Side-chain replacements in a minibinder against Brassica BSK

The target is the Brassica serine/threonine-protein kinase BSK, possibly a single domain of it: MNLCRRKNKSTDSFEEWMEEVKDIQEVRKHGDQAFLEQDFETAIHCYSQFIDSRRTVYPSVYARRSLCYLFCNQPDRALYDGMIAQEVFPDWPTAFYLQSVALYIQIKYDHLILLIL

The starting design is a minibinder of 72 residues: KKKKKKKKLKKEIKKLKKRLEKLFKKAKKLDKEIKKNKKGKKKYIKKLKIVIKEIIEVLYELVKPEYMLEKI

Predicted structure:
């Protein structure tokens, strides 16, 4: 009998879910750890949970998720997150850089990127 | 203590931004060459992909100290 899967997670999933909802700060920290470990799929998941649970837009979290999307070859989503980060913090060059790279990848050789550079 | 860490982070951020600007200038030059040269576009496209990959890697190194600076 090996339900000790622990995941247990399956047996404690309701309580685990409740704690996760109540401590979204830990979700962001988990995303940051995944980001440093270059586990970009996990980082995207965590940052998405953080963004969905917060009313305030945090441009730094959007910028990190944008970069994760670039590593995961999802430049359209990276562009969107870069645009949100820039909208909230207009004078932030990193948001421009992220959008520029996303456009290079998404459009390939399209020269719309010249408008950003 | 916090001031000293802040200065170190700002210095690192400035270096990385400078490297990014150089890489974007290189990408812009390669993009122009691709437009001009119907022959040989393939080699410029290959070089541009390498530059774009390097830009993404430098951005990864840039967002870390920027995020830390925001927190302190």

The site is largely helical and rich in nonpolar side chains. The binder's first helix lies against target Tyr97, Ser100, Val101 and Tyr104. Its second helix runs from target Tyr109 past Val101, Phe71, Leu67 and Phe35 to a polar edge that includes Asp32, Ser60 and Arg64.

All structures and outcomes here are computed predictions, untested by experiment. Each round makes replacements in the binder and compares the result with the reference, the best design up to that point.

1. Q: Would you expect Val63Met to loosen the binder's hold on the target? A: No, it is predicted to tighten it. Valine at this second-helix position touches target Phe35 and Leu67. Methionine keeps both and also reaches Ala63, Arg64, Thr94 and Leu98, so its longer, flexible chain probably fills space that valine leaves empty. The binder shifts, bringing its Asp31 against target Tyr104 and its Glu70 into a salt bridge with target Arg64. This design becomes the reference.

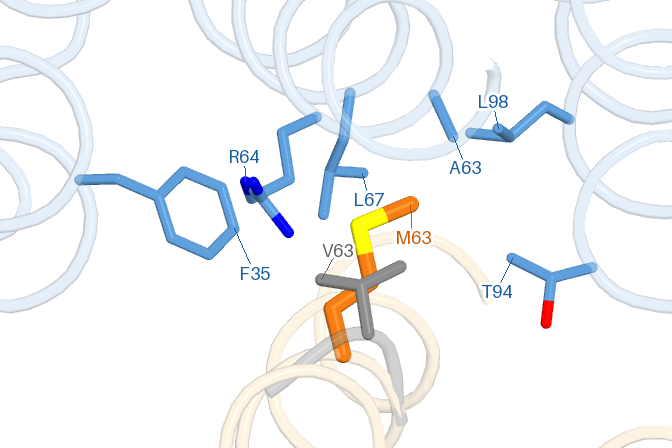
Val63Met is shown with the old side chain in gray, the new one in orange, and target Phe35, Ala63, Arg64, Leu67, Thr94 and Leu98 in blue. Only one of the repeated predictions is pictured each time, with dashes for its possible hydrogen bonds; the text follows the consensus of the predictions, so the two can differ.

2. Q: What consequence do Glu21Tyr and Asp31Met together have for binding? A: Predicted binding becomes weaker. In the first helix, Glu21 hydrogen-bonds to target Tyr97, whereas tyrosine finds no lasting partner. Met31 keeps the contact with target Tyr104 and adds Ile107. The binder also moves, and its Glu66 loses hydrogen bonds to target Trp92 and Thr94. The lost polar contacts may be the cost, but neither replacement can be blamed alone, and both are dropped.

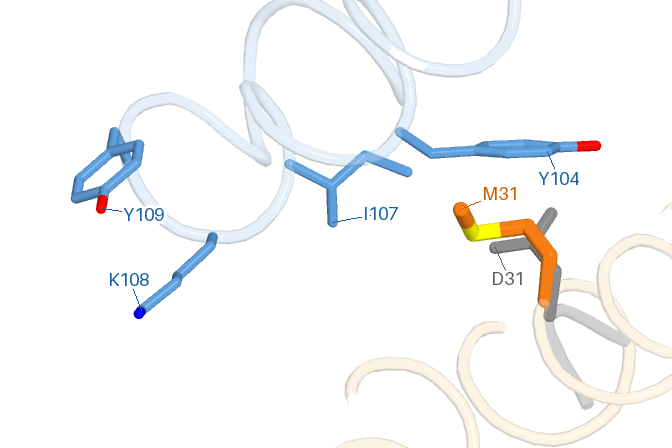
Asp31Met is shown with target Tyr104, Ile107, Lys108 and Tyr109.

3. Q: Would Phe24Leu with Ile34Val strengthen the binder's grip? A: No, the modelled grip is far weaker. Both shrink first-helix side chains. Phe24 spans target Tyr97, Ser100 and Val101, but leucine reaches only Tyr97, and Val34 loses isoleucine's contact with target Tyr109. The binder shifts and gives up further packing on target Val101, Tyr104 and Ile105. Together the smaller residues seem to leave this surface poorly covered, and neither is kept.

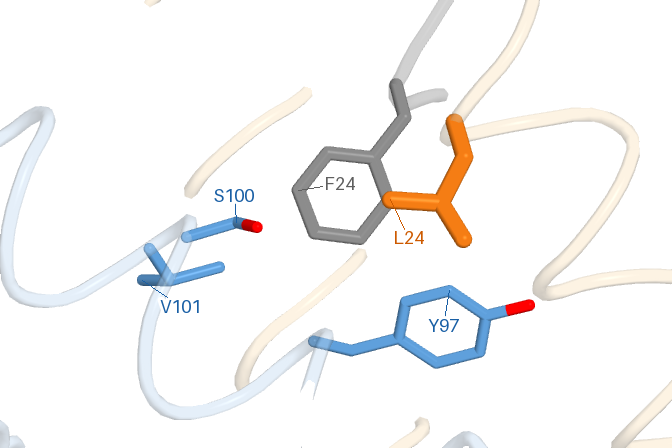
Phe24Leu is shown with target Tyr97, Ser100 and Val101.

4. Q: Would you expect Tyr60Ile to loosen the hold? A: Yes, the predicted hold loosens greatly. From the second helix, Tyr60 lies against target Phe35, Gln38, Phe40, Leu67 and Phe71 and hydrogen-bonds to the backbone of Phe35 and Leu36. Isoleucine retains only Phe40, Leu67 and Phe71. A short, branched side chain probably cannot fill this aromatic pocket as a ring does. The reference stands.

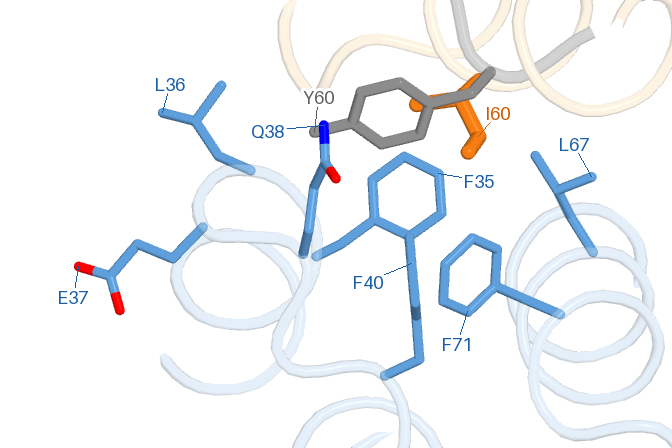
Tyr60Ile is shown with target Phe35, Leu36, Gln38, Phe40, Leu67 and Phe71.

5. Q: What consequence does Tyr60Phe have for binding? A: Binding is predicted to become stronger. Removing the hydroxyl sacrifices the backbone hydrogen bonds, yet the ring keeps all of tyrosine's packing partners and adds target Leu36. This suggests that the ring is what the pocket needs, and that the hydroxyl's bonds may not repay the cost of taking it out of water. Phe60 joins Met63 in the reference.

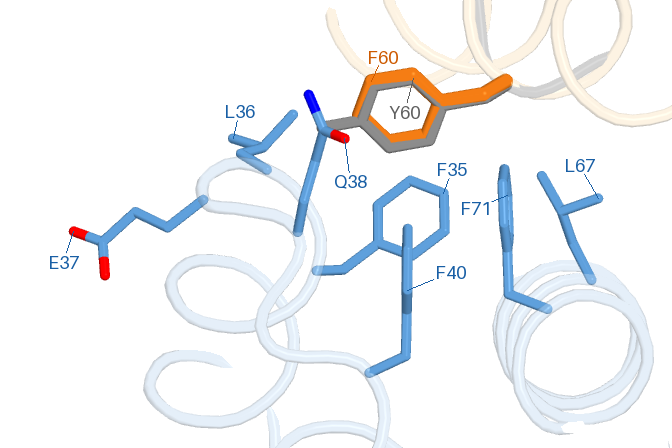
Tyr60Phe is shown with target Phe35, Leu36, Gln38, Phe40, Leu67 and Phe71.

6. Q: Would Phe24Leu on its own strengthen the grip? A: No, it weakens the computed grip. Leucine again holds target Tyr97 but misses Ser100 and Val101. With this replacement isolated, nonpolar character alone appears insufficient here, and the breadth of the ring probably matters. Phe24 stays.

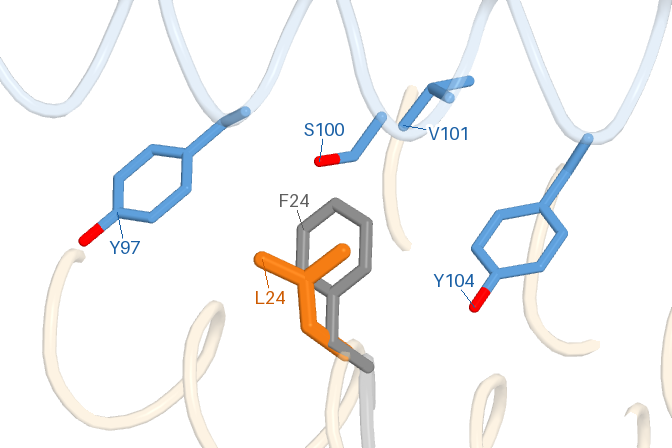
Phe24Leu is shown with target Tyr97, Ser100, Val101 and Tyr104.

7. Q: Would you expect Met63Ile to loosen the hold? A: Yes, in the model it loosens. Isoleucine still meets target Phe35, Arg64 and Leu67, and a backbone hydrogen bond to Arg64 appears, but Ala63, Thr94 and Leu98 are lost. The binder settles differently, trading several contacts elsewhere. Like valine, isoleucine branches near the backbone and probably lacks methionine's reach. Met63 stays.

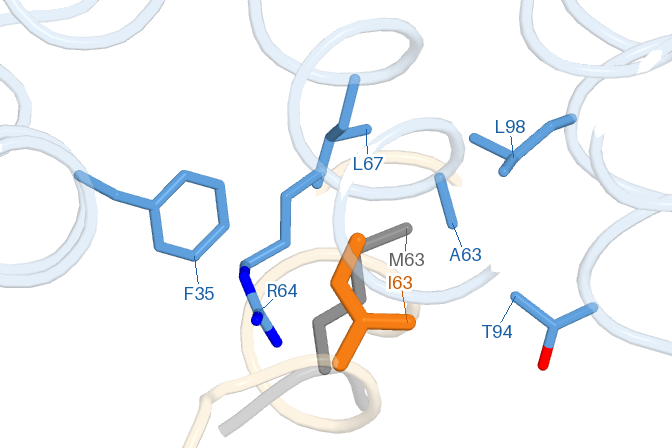
Met63Ile is shown with target Phe35, Ala63, Arg64, Leu67, Thr94 and Leu98.

8. Q: What does Asp31Phe do to binding? A: Predicted binding is essentially unchanged. In the reference, Asp31 touches target Tyr104 and forms a salt bridge with Lys108. Phenylalanine gives up the bridge and rests against Tyr104 and Tyr109, so aromatic packing may roughly offset the lost charge pair. The replacement is not kept.

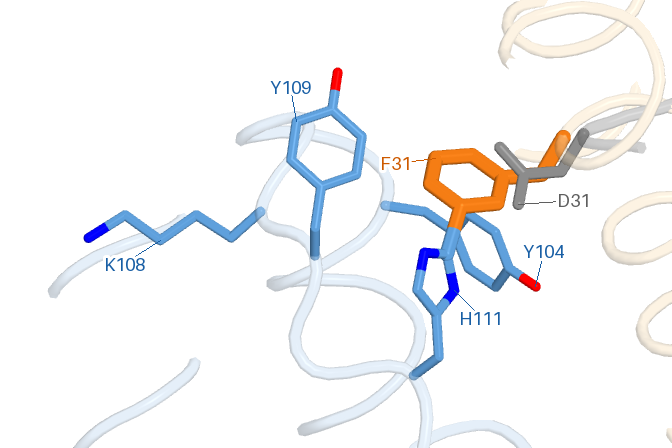
Asp31Phe is shown with target Tyr104, Lys108, Tyr109 and His111.

9. Q: Would Lys53Gln strengthen the grip? A: No, modelled binding stays roughly where it was. Lys53, on the second helix, has no stable partner in this reference, and glutamine only grazes target Phe71. There seems to be little to gain or lose, and lysine remains.

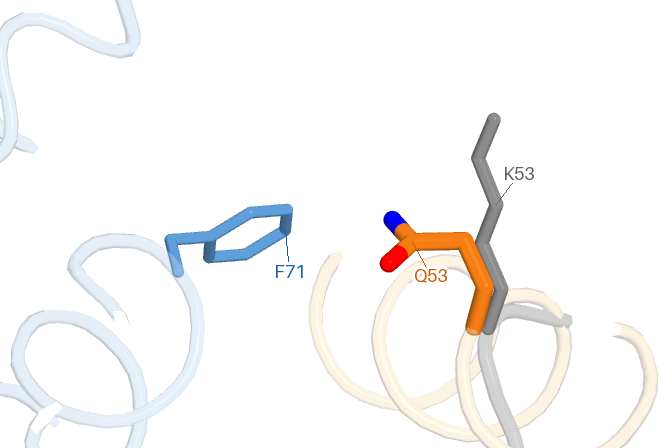
Lys53Gln is shown with target Phe71.

10. Q: Would you expect Lys28Ser to loosen the hold? A: No, the predicted hold is about the same. Both side chains merely brush target Tyr104 from the first helix, which may be why losing length and charge matters so little. The reference stands.

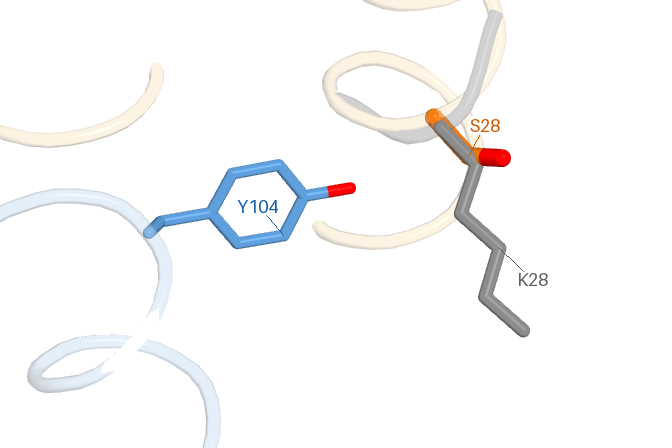
Lys28Ser is shown with target Tyr104.

11. Q: What consequence do Leu48Phe and Tyr67Leu together have for binding? A: Computed binding becomes stronger. They sit toward opposite ends of the second helix. Leu48 scarcely reaches target Tyr109, whereas phenylalanine packs against both Tyr104 and Tyr109. Binder Leu67 keeps tyrosine's contacts with target Asp32, Leu36 and Arg64. Elsewhere, binder Phe24 gains target Tyr104 and binder Ile52 gains target Val101, while binder Lys71 leaves the like-charged target Arg28. The added aromatic packing is a plausible cause, but neither replacement is tested alone. Both enter the reference.

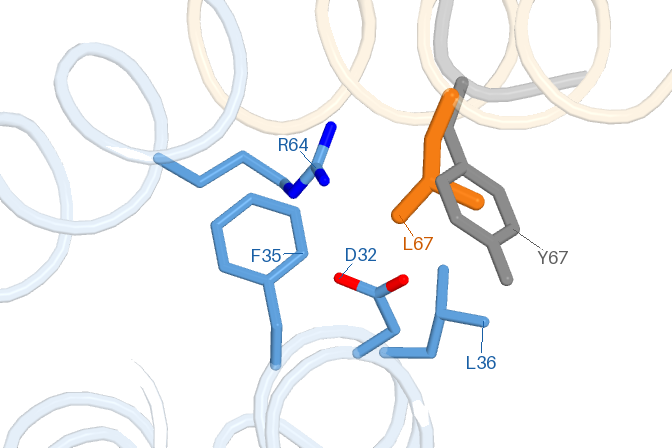
Tyr67Leu is shown with target Asp32, Phe35, Leu36 and Arg64.

12. Q: Would Glu21Asp strengthen the grip? A: No, predicted binding stays about level. The shorter acid loses its packing against target Tyr97 but still hydrogen-bonds to it, so either carboxylate appears to serve. Glu21 remains.

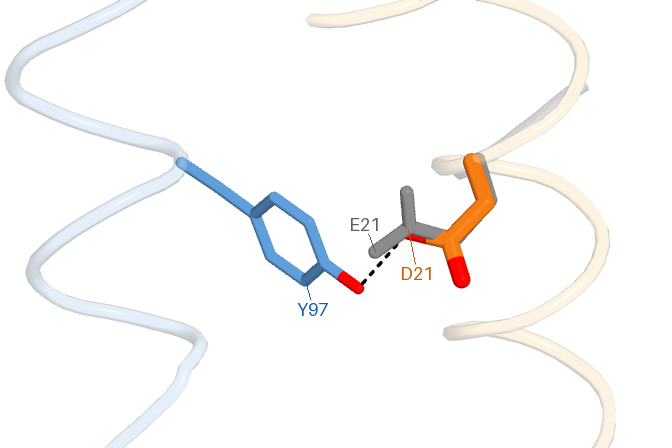
Glu21Asp is shown with target Tyr97.

13. Q: Would you expect Lys17Leu with Asp31Phe to loosen the hold? A: No, the modelled hold hardly changes. In the first helix, Leu17 settles against target Pro93 and Tyr97, which lysine only skims. Phe31 touches target Tyr104 and Ile107 but forfeits aspartate's salt bridge to Lys108 and hydrogen bond to Tyr109. Binder Glu21 also loses its bond to target Tyr97. Nonpolar gains may balance polar losses, and neither replacement is kept.

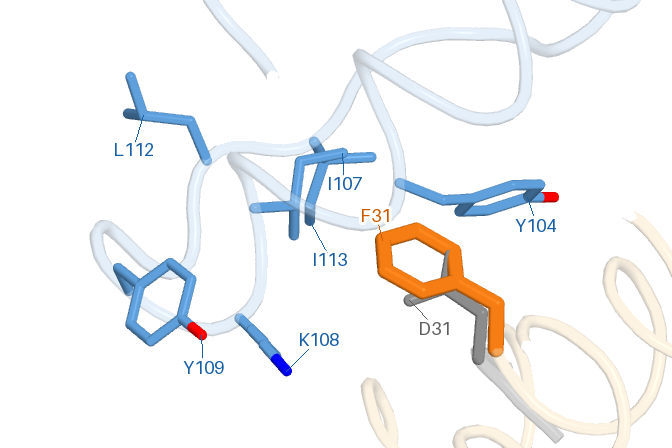
Asp31Phe is shown with target Tyr104, Ile107, Lys108 and Tyr109.

14. Q: What do Phe24Asn and Ile45Asp together do to binding? A: Binding is predicted to weaken. Small, polar Asn24 keeps target Tyr97 but loses Ser100, Val101 and Tyr104. On the second helix, Ile45 has no lasting contact and aspartate only grazes target Tyr104. The binder shifts, and its Ala27 and Asp31 leave that tyrosine. Loss of the ring is the likelier cause, given round 6, though Asp45 may contribute. Both are dropped.

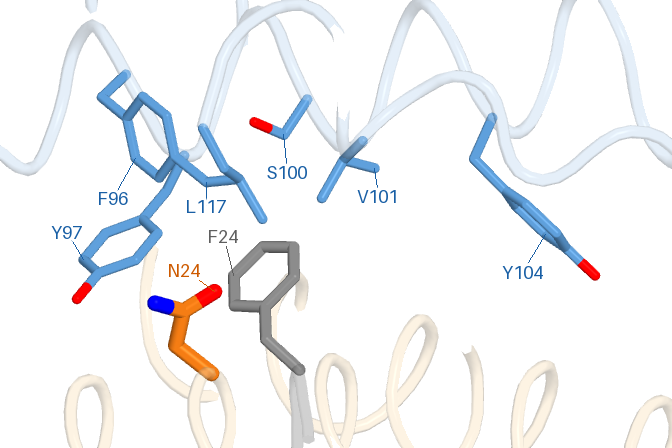
Phe24Asn is shown with target Tyr97, Ser100, Val101 and Tyr104.

15. Q: Would Met68Leu strengthen the grip? A: No, the computed grip is much as before. Near the end of the second helix, Met68 touches target Leu36, and leucine lets that contact go. It seems dispensable, perhaps because other binder residues also cover Leu36. Met68 remains.

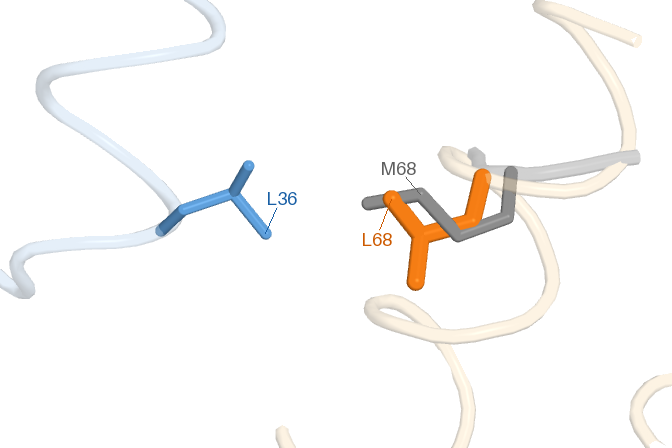
Met68Leu is shown with target Leu36.

16. Q: Would you expect Lys17Leu alone to loosen the hold? A: No, the predicted hold is about unchanged. Leucine again turns a glancing contact with target Pro93 and Tyr97 into fuller packing. However, binder Glu21 loses its hydrogen bond to Tyr97 and binder Leu59 its packing there, so the gains may simply be offset. The reference stands.

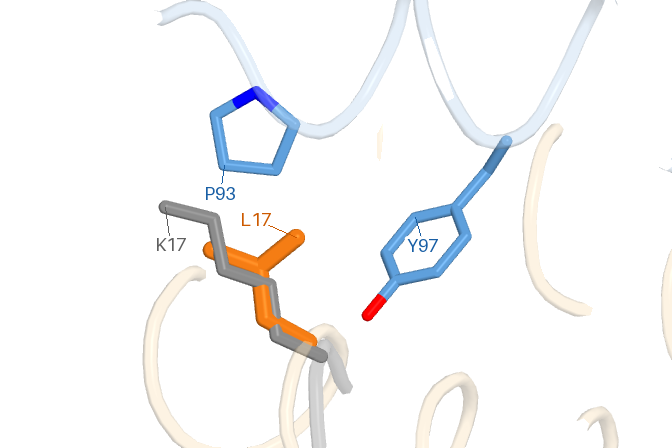
Lys17Leu is shown with target Pro93 and Tyr97.

17. Q: What consequence does Lys17Asn have for binding? A: Almost none is predicted. Lysine's faint contacts with target Pro93 and Tyr97 give way to a backbone hydrogen bond with Tyr97. Such a bond at the rim may do little more than replace one with water. Lys17 remains.

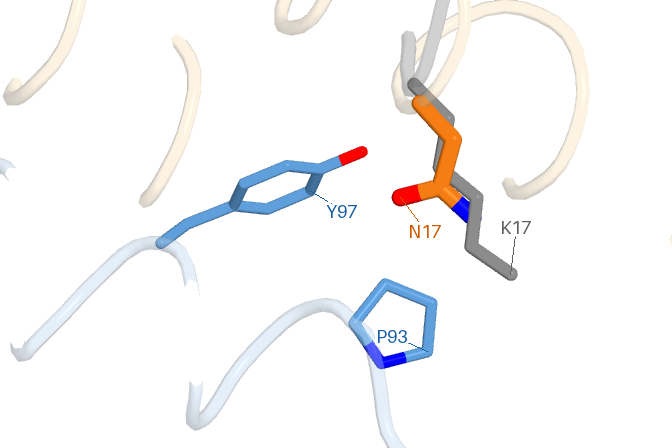
Lys17Asn is shown with target Pro93 and Tyr97.

The best design is the reference from round 11, carrying Leu48Phe, Tyr60Phe, Val63Met and Tyr67Leu. It is predicted to bind far better than the starting design, and its interface is modelled with confidence.

Its sequence is: KKKKKKKKLKKEIKKLKKRLEKLFKKAKKLDKEIKKNKKGKKKYIKKFKIVIKEIIEVLFELMKPELMLEKI

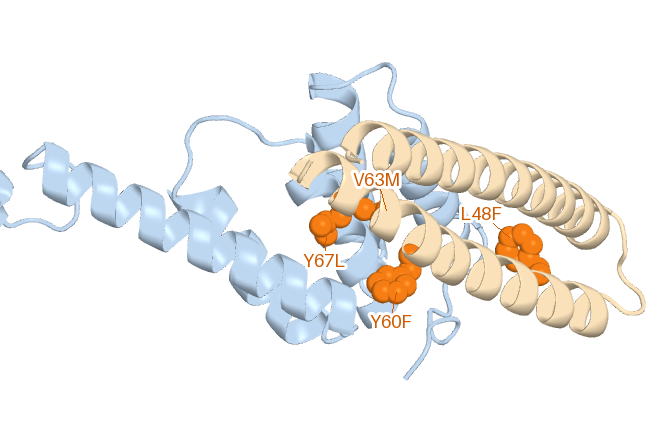
The whole final complex is shown with the target in pale blue, the binder in pale orange, and side chains that differ from the start as orange spheres.

The predictions favor a nonpolar interface carried by binder positions 24, 60 and 63. Position 24 does best with a broad ring across target Tyr97, Ser100, Val101 and Tyr104. Position 60 prefers phenylalanine to tyrosine in the pocket lined by target Phe35, Phe40, Leu67 and Phe71. Position 63 prefers long, unbranched methionine, reaching toward target Ala63 and Thr94. Binder Phe48 and Leu67 are favored as a pair.

The predictions argue against smaller side chains at 24, isoleucine at 60, and valine or isoleucine at 63. Either acid suits position 21, whereas Tyr21 combined with Met31 is disfavored. The single replacements tried at 17, 28, 31, 53 and 68 make little predicted difference, so filling the central pockets appears to matter more than adding a contact at the rim.